The surface this nanobody covers is a patchwork of helix, loop and beta strand, with charged side chains lying among hydrophobic ones. It belongs to a polymerase beta nucleotidyltransferase domain-containing protein from Bacteroidales. Every structure and binding outcome here is computed from models of the complex, and none is measured.

Target sequence: MYGLSDTVITDICSVFRSFPNIDKVLIFGSRAKGTYSEGSDIDLAAVGENITFNQLMDINIQIEDLGLLYKVDVVDYNKNVGTPIGEHIDRVGLLFYEKQ

Starting nanobody: QVQLQESGGGLVQAGGSLRLSCAASGHSIRLYVMGWFRQAPGKEREFVGAIGLSGLVTSYADSVKDRFTISRDNAKNTVYLEMNNLKPEDTAVYYCAASPELGVEDRGAEAYDYWGQGTQVTVSS

Predicted starting complex, target first:
């Protein structure tokens, strides 16, 4: 899915699961558009209430600790509303993670 | 799960206007892409347009572009379809739909998980 193995997706989702204020995560960029190459970044947008800078840092550290062969970029959806990135997410974003 | 109910349909003269509402209950729509579809007698259900989570990004079918406007009010848990310069070809049952899984680009009716019951719009010549 999105050119990623189920293991990669599952490992990344387990990081988000530890942050109860994150309601969902959307994938955007080339992997959402289907225009990715093998080495393409994983571009993610977290949708939630009161996501802090420290939380985003913690998320990025935990994802780096997974040892993946991909660069993973996680942004705060709400802070990007009304920007070119926010418009891109709204147009092509696909569900990556949803809080149960 | 989200439950959707359309209203505001009716009979209107060609060139006229209508505003449809889609009231949601059971769950907030703030995390959903909201779409409008329509089905004329003897035809397949077709995409009319969609609006993203922020309310700032929309997509429309070519046949309704510049005549129809989708808006959302997450505080009222409601989506609107403002239809202007209506034509007899716009006669159809109009459906509101919600998807947790996609952006605003048309990917067909199967991409939407939740549907309203529909409201009839009839445009007389």
């Amino acid at each position: 899915m999105y050119g990623l193995s189920d293991t990669v997706i599952t490992d990344i989702c387990s990081v988000f699961r530890s942050f109860p204020n994150i309601d969902k995560v959307l994938i955007f960029g080339s992997r959402a558009k289907g225009t990715y190459s093998e080495g393409s970044d994983i571009d993610l947008a977290a949708v939630g209430e009161n996501i802090t800078f420290n939380q985003l840092m913690d998320i990025n550290i935990q994802i780096e600790d997974l040892g993946l062969l991909y660069k993973v970029d996680v942004v705060d959806y709400n802070k990007n509303v009304g920007t070119p990135i926010g418009e891109h997410i709204d147009r092509v974003g696909l569900l990556f993670y949803e809080k149960q | 799960q989200v439950q959707l109910q359309e209203s505001g349909g009716g009979l209107v003269q060609a060139g006229g206007s209508l505003r449809l509402s889609c009231a949601a209950s059971g769950h907030s729509i703030r995390l959903y892409v909201m779409g409008w579809f329509r089905q004329a007698p003897g035809k397949e259900r077709e995409f009319v347009g969609a609006i993203g989570l922020s309310g700032l990004v929309t997509s429309y079918a070519d046949s309704v572009k510049d005549r129809f406007t989708i808006s959302r009010d997450n505080a009222k848990n409601t989506v609107y379809l403002e239809m202007n310069n209506l034509k007899p070809e716009d006669t159809a049952v109009y459906y509101c739909a919600a998807s947790p899984e996609l952006g605003v680009e048309d990917r067909g009716a199967e991409a939407y998980d939740y549907w309203g019951q529909g409201t009839q719009v009839t445009v007389s010549s």

Numbering runs sequentially along each chain, without an antibody numbering scheme. At the start, the binder's CDR1 meets target Asp23, Lys24 and Glu49. CDR2 lies over target Tyr77, Val81, Glu87, Asp90 and Arg91, while CDR3 follows the target from Asp90 to Leu95 and also reaches Lys24. All substitutions are in the binder, and each mutant is made from, and compared with, the best design so far.

## Position 105

Does Glu105 to Asp give better affinity than the starting design has?

Prediction: Yes, far better affinity.

In CDR3, Glu105 only rests against target Arg91. Asp keeps that contact and adds a salt bridge and a backbone-to-backbone hydrogen bond with the same arginine. Binder Thr58 also gains a backbone hydrogen bond to Arg91. The charge is unchanged, so the likely advantage is geometry: a side chain one carbon shorter seems to place its carboxylate well while letting the main chains meet. Asp105 is carried forward.

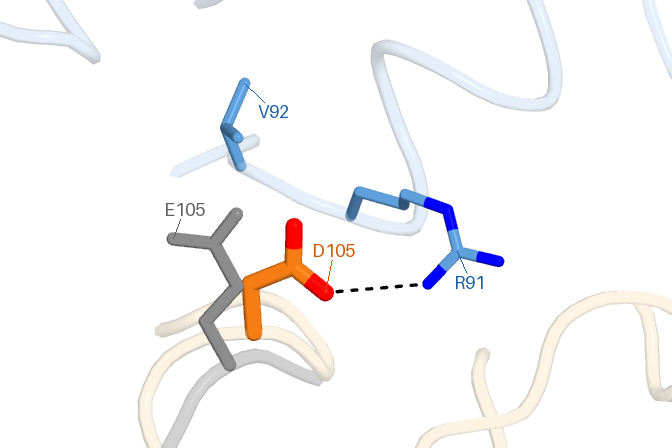
Glu105 to Asp beside target Arg91 and Val92, with the old side chain gray, the new one orange and target residues blue. These views use one predicted model apiece and draw its polar contacts as dashes; the text counts only contacts that most of the models share.

## Phenylalanine at 56

If we change Leu56 to Phe, do we lose affinity?

Prediction: Yes, affinity falls.

Leu56, in CDR2, just grazes Val81 and Gly82 in a target loop. Phe packs against Val81, which sounds useful, so the contacts alone do not explain the loss. A flat, rigid ring may fit here less comfortably than a branched aliphatic chain. Leu56 stays.

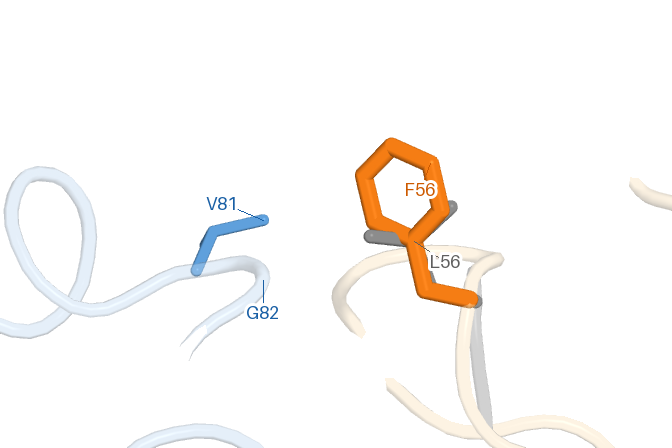
Leu56 to Phe, with target Val81 and Gly82.

## Glycine at 56

True or false: Leu56 to Gly would boost affinity for the target.

Prediction: False; affinity goes down sharply.

Gly gives up the light touch on target Val81 and Gly82 and makes no lasting contact. That is a large penalty for so little lost surface. Perhaps Leu also helps shape CDR2, which a flexible glycine would loosen.

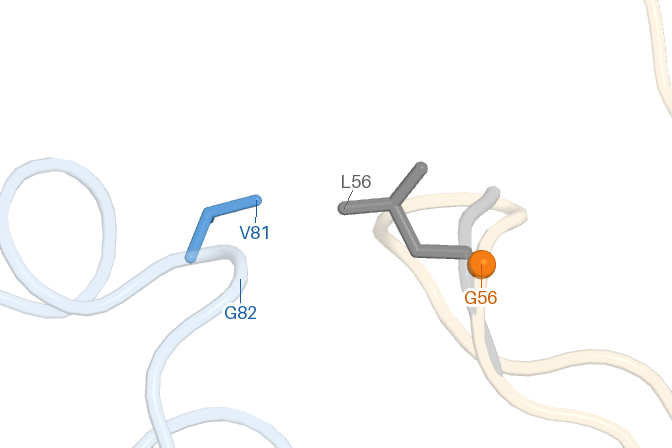
Leu56 to Gly, with target Val81 and Gly82.

## Tryptophan at 56

Should Leu56 to Trp be considered a gain-of-binding mutant?

Prediction: No, it loses binding.

Trp settles against target Gly82, and binder Ser54 gains packing on target Tyr77. As with Phe, extra contact brings no reward, which suggests that aromatic bulk suits this spot poorly. We keep Leu.

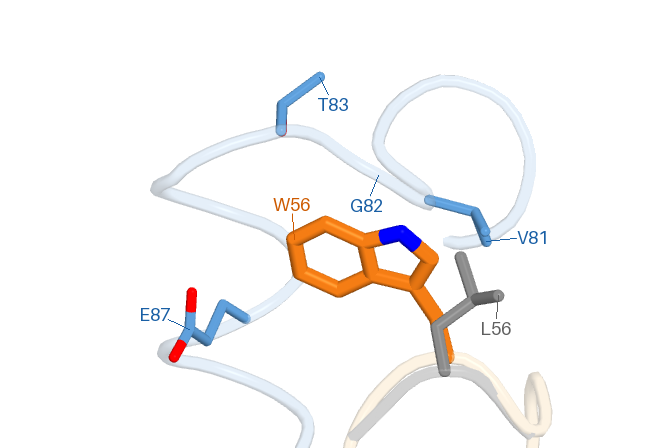
Leu56 to Trp, with target Val81, Gly82, Thr83 and Glu87.

## Asparagine at 100

Is the Pro100 to Asn mutant the better binder here?

Prediction: Yes, it is better.

Pro100, in CDR3, makes a backbone hydrogen bond to target Lys24. Asn preserves it and adds hydrogen bonds to Lys24 and Glu98, both on target strands. An amide can donate and accept, so it suits this oppositely charged pair. The gain could also come from releasing proline's constraint on the backbone. Asn100 is carried forward.

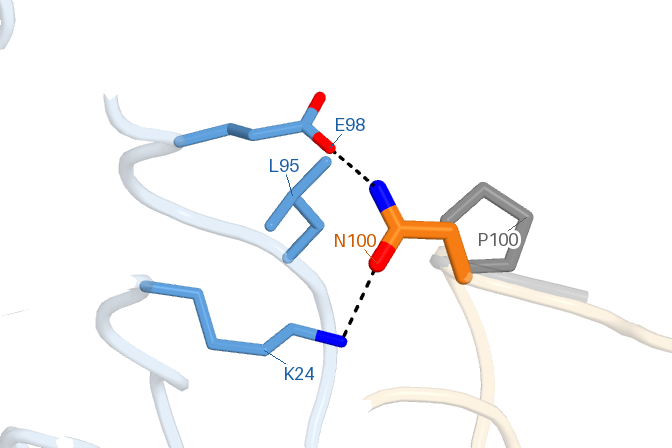
Pro100 to Asn, with target Lys24, Leu95 and Glu98.

## His30, Lys58 and Phe103

Do Arg30 to His, Thr58 to Lys and Gly103 to Phe together improve on the affinity of the best design so far?

Prediction: No, affinity is far poorer.

Beforehand, binder Arg30 forms salt bridges with target Asp23 and Glu49, Thr58 bonds to Arg91, and Gly103 pairs its backbone with target Gly93. The mutant yields no reliable bound structure, so we cannot read its contacts. Weakened salt bridges, a positive charge near Arg91 and crowding at 103 are all plausible, but this mutant cannot separate them. None is kept.

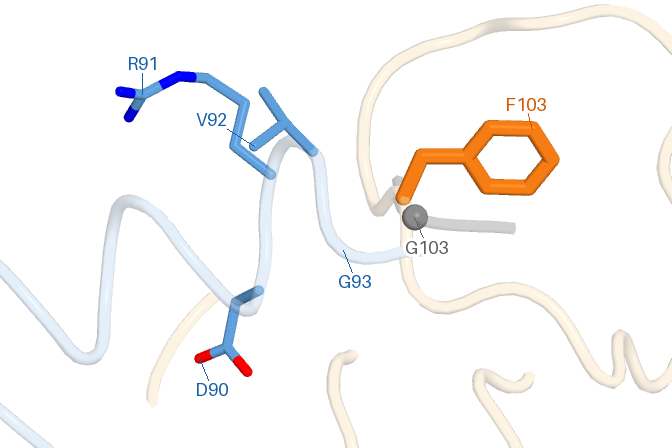
Gly103 to Phe, with target Asp90, Arg91, Val92 and Gly93.

## Phenylalanine at 103

If we make only Gly103 to Phe, do we lose affinity?

Prediction: Yes, affinity falls steeply.

The backbone bond to target Gly93 disappears, and Phe merely brushes Arg91, Val92 and Leu94. Binder Glu101 and Val104 lose their backbone bonds to target Leu95 and Arg91 respectively, and binder Leu53 leaves target Val47. New packing of binder Arg30 on Glu49 and Leu102 on Leu26 does not compensate. The ring probably props CDR3 away from the target's main chain, and this alone could account for the previous result.

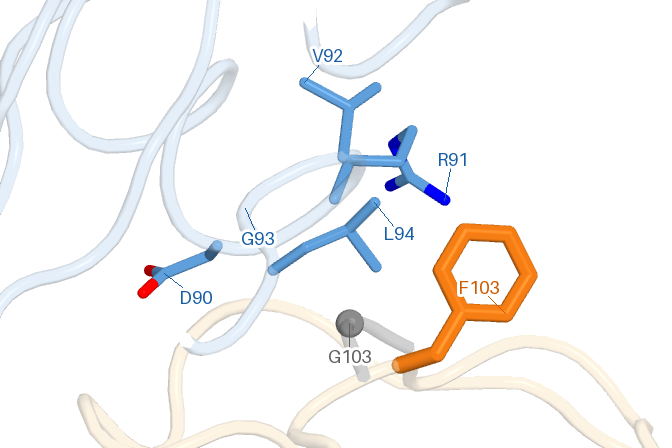
Gly103 to Phe, with target Asp90 through Leu94.

## Ser30, Ser58 and His103

True or false: combining Arg30 to Ser, Thr58 to Ser and Gly103 to His would boost affinity.

Prediction: False; affinity drops a long way.

Ser30 loses the salt bridges to target Asp23 and Glu49, and Ser58 only skims Arg91. His103 bonds to the Arg91 backbone and packs on Arg91, Val92 and Leu94, but the pairing with Gly93 is gone. The contacts of binder Leu53, Glu101 and Val104 that broke with Phe103 break again. That echo casts suspicion on position 103, though the serines may contribute. All three are discarded.

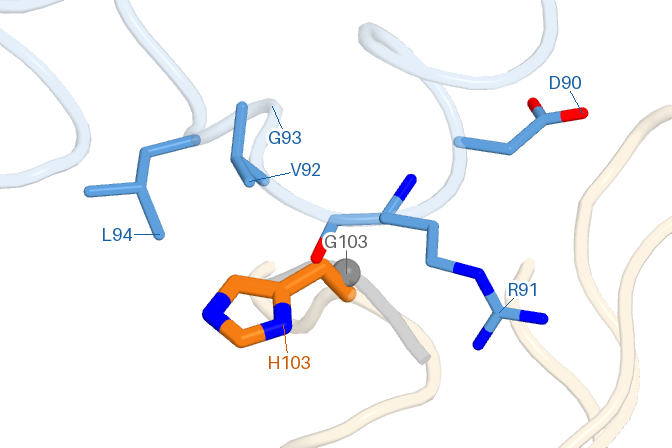
Gly103 to His, with target Asp90 through Leu94.

## Position 106

Should Asp106 to Asn be counted as a gain of binding?

Prediction: No, binding is essentially unchanged.

Neither residue holds a steady contact with the target from this CDR3 position, so removing the charge appears to matter little. Asp106 remains for now.

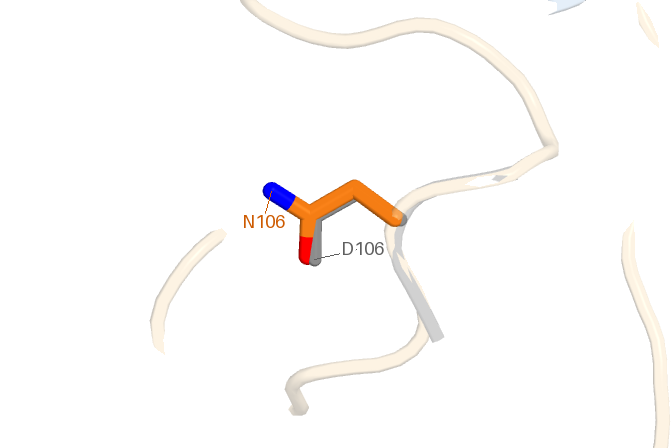
Asp106 to Asn, with no target residue near enough to be drawn.

## Ile102, Asn106 and Pro109

Is the mutant with Leu102 to Ile, Asp106 to Asn and Ala109 to Pro the better binder?

Prediction: Yes, it comes out ahead.

Leu102 packs on target Leu94, whereas Ile only lightly touches Gly93 and Leu94. Positions 106 and 109 stay clear of the target before and after, so the contacts do not explain the gain. Beta-branched Ile and ring-bound Pro both restrict a backbone and might steady CDR3. Asn106 was neutral alone, but we cannot credit any one substitution. All three are carried forward.

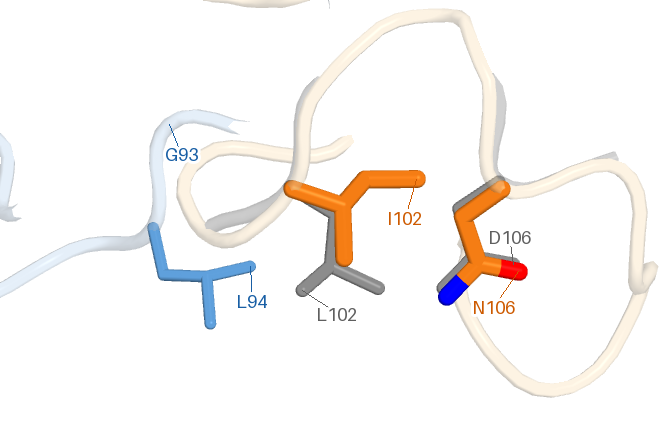
Leu102 to Ile and Asp106 to Asn, with target Gly93 and Leu94.

## Val56, Phe102 and Ser104

Do Leu56 to Val, Ile102 to Phe and Val104 to Ser together give better affinity?

Prediction: No, much poorer affinity.

No dependable bound pose emerges. Leu56 and Ile102 had only light contacts, while Val104 packed on target Arg91 and made backbone bonds to Asp90 and Arg91. Ser could weaken that packing, Phe could crowd the target strand, and Val could leave a gap. The cause remains unresolved, and the mutant is set aside.

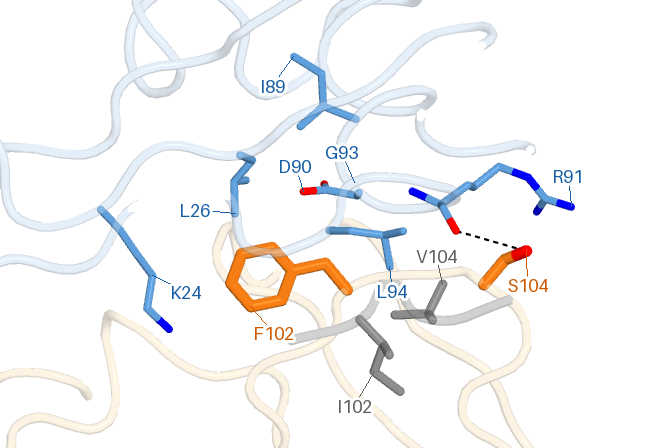
Ile102 to Phe and Val104 to Ser, with target residues including Lys24, Leu26, Arg91 and Leu94.

## Lysine at 103

If we change Gly103 to Lys, do we lose affinity?

Prediction: Yes, and by a wide margin.

Lys keeps the backbone bond to target Gly93 and packs on Val92, while binder Ile102 gains packing on target Leu26 and Gly93. Yet binder Glu101 loses both its bond and its packing with Leu95, and Val104 loses its backbone bond to Arg91. Even a flexible side chain seems to disturb the pairing on either side.

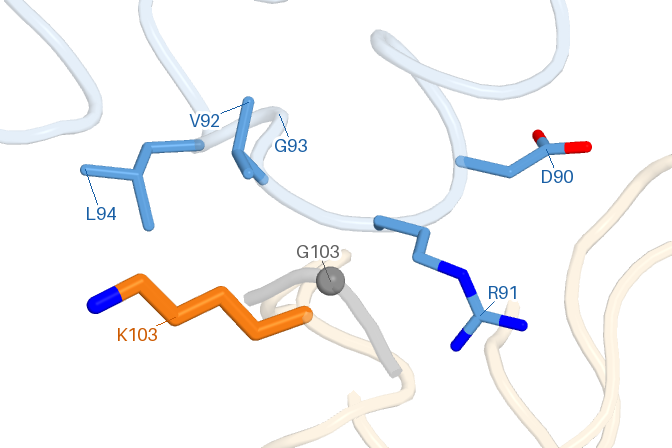
Gly103 to Lys, with target Asp90 through Leu94.

## Isoleucine at 56

True or false: Leu56 to Ile would raise affinity.

Prediction: False; affinity stays about level.

Ile still grazes target Val81, though no longer Gly82. Set beside Gly, Phe and Trp, this suggests that the position prefers a medium-sized aliphatic side chain, whatever its exact branching. Leu56 is retained.

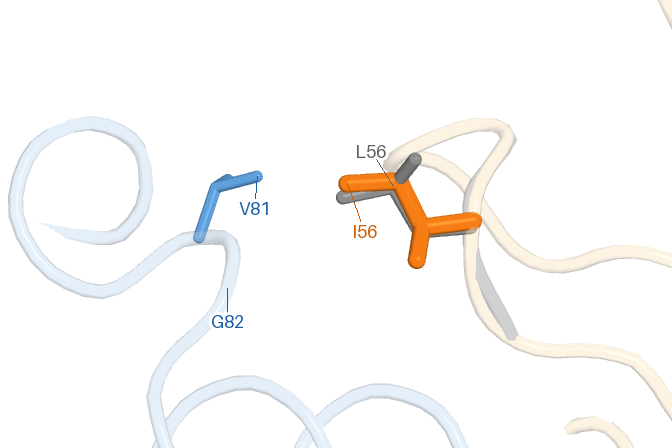
Leu56 to Ile, with target Val81 and Gly82.

## Position 52

Should Gly52 to Leu be considered a gain-of-binding mutant?

Prediction: No, it loses binding heavily.

Gly52, in CDR2, sits just within reach of Asp90 on a target helix. With Leu, no trustworthy bound arrangement is found. There may be no room for a side chain, or the loop may need glycine's backbone freedom.

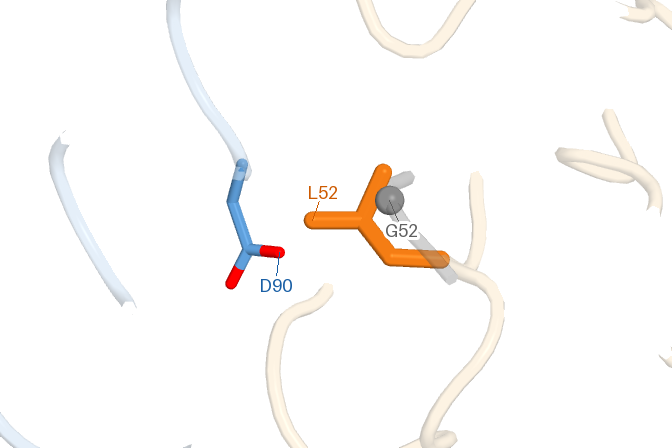
Gly52 to Leu, with target Asp90.

## Isoleucine at 100

Is the Asn100 to Ile mutant the better binder?

Prediction: No, the two are comparable.

Ile keeps the backbone bond to target Lys24 and replaces the other hydrogen bonds with packing on Lys24 and Glu98. Binder Leu31 also gains packing on target Val47. So the amide is not essential: either packing substitutes for its bonds, or the earlier gain came mainly from removing proline. Asn100 stays.

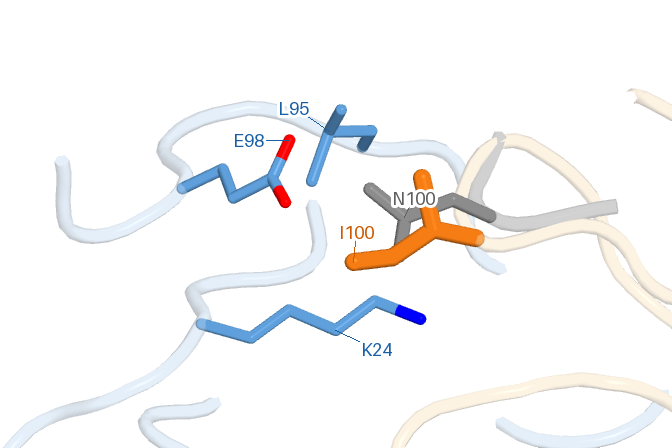
Asn100 to Ile, with target Lys24, Leu95 and Glu98.

## Histidine at 103

Does Gly103 to His, on its own, give better affinity than the best design so far has?

Prediction: No, far poorer affinity.

His again bonds to the target's Arg91 backbone and packs on Arg91, Val92 and Leu94, at the expense of the Gly93 pairing. Backbone bonds also break from binder Glu101 to Leu95, and from Val104 and Asp105 to Arg91. As with Phe and Lys, new side-chain contacts apparently cannot repay lost main-chain pairing. Gly103 stays.

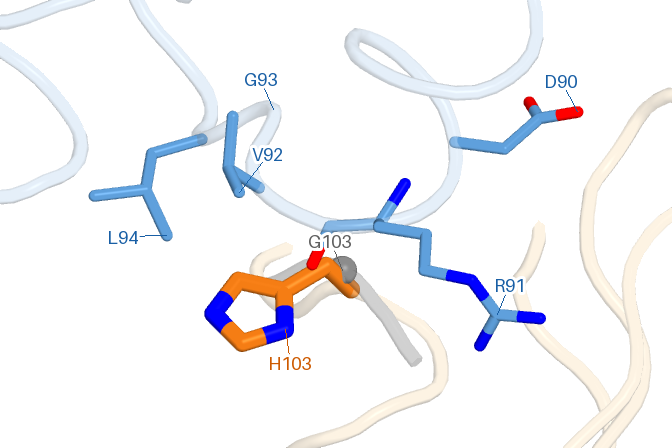
Gly103 to His alone, with target Asp90 through Leu94.

## What this target wants

The best design overall carries Pro100 to Asn, Leu102 to Ile, Glu105 to Asp, Asp106 to Asn and Ala109 to Pro. It is predicted to bind far better than the starting nanobody, with a confidently modelled interface.

Final nanobody: QVQLQESGGGLVQAGGSLRLSCAASGHSIRLYVMGWFRQAPGKEREFVGAIGLSGLVTSYADSVKDRFTISRDNAKNTVYLEMNNLKPEDTAVYYCAASNEIGVDNRGPEAYDYWGQGTQVTVSS

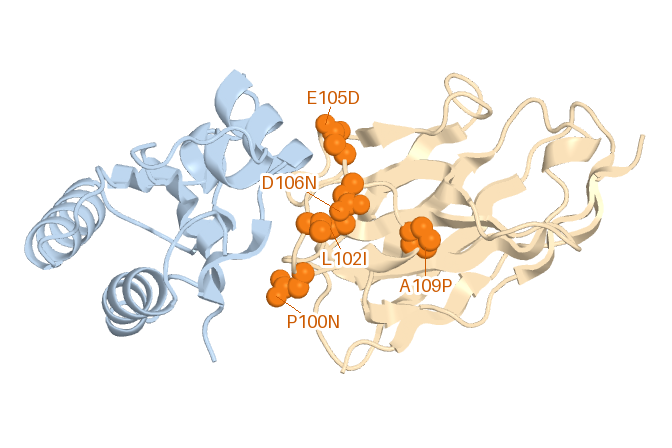
The final complex, with the target pale blue, the binder pale orange and side chains that differ from the start as orange spheres.

The predictions favor a CDR3 that lies backbone to backbone with the target, pairing binder Glu101 with Leu95, Gly103 with Gly93, Val104 with Asp90 and Arg91, and Asp105 with Arg91. Target Arg91 is the hub, also engaging binder Val57 and Thr58, and it is better served by the short acid Asp than by Glu at 105. At 100, Asn or Ile suits target Lys24 and Glu98. Ile102, Asn106 and Pro109 are favored as a set.

Around this core, binder Arg30 keeps its salt bridge to target Asp23, Leu31 holds Asp23 and Lys24, and Leu53 and Ser54 meet Tyr77, though none of these is tested alone. Position 56 does best with Leu or Ile.

The predictions argue against an aromatic ring or glycine at 56, against replacing Gly52 with something as bulky as Leu, and against every side chain tried at 103. Above all, they disfavor extra packing that comes at the cost of CDR3's backbone hydrogen bonds.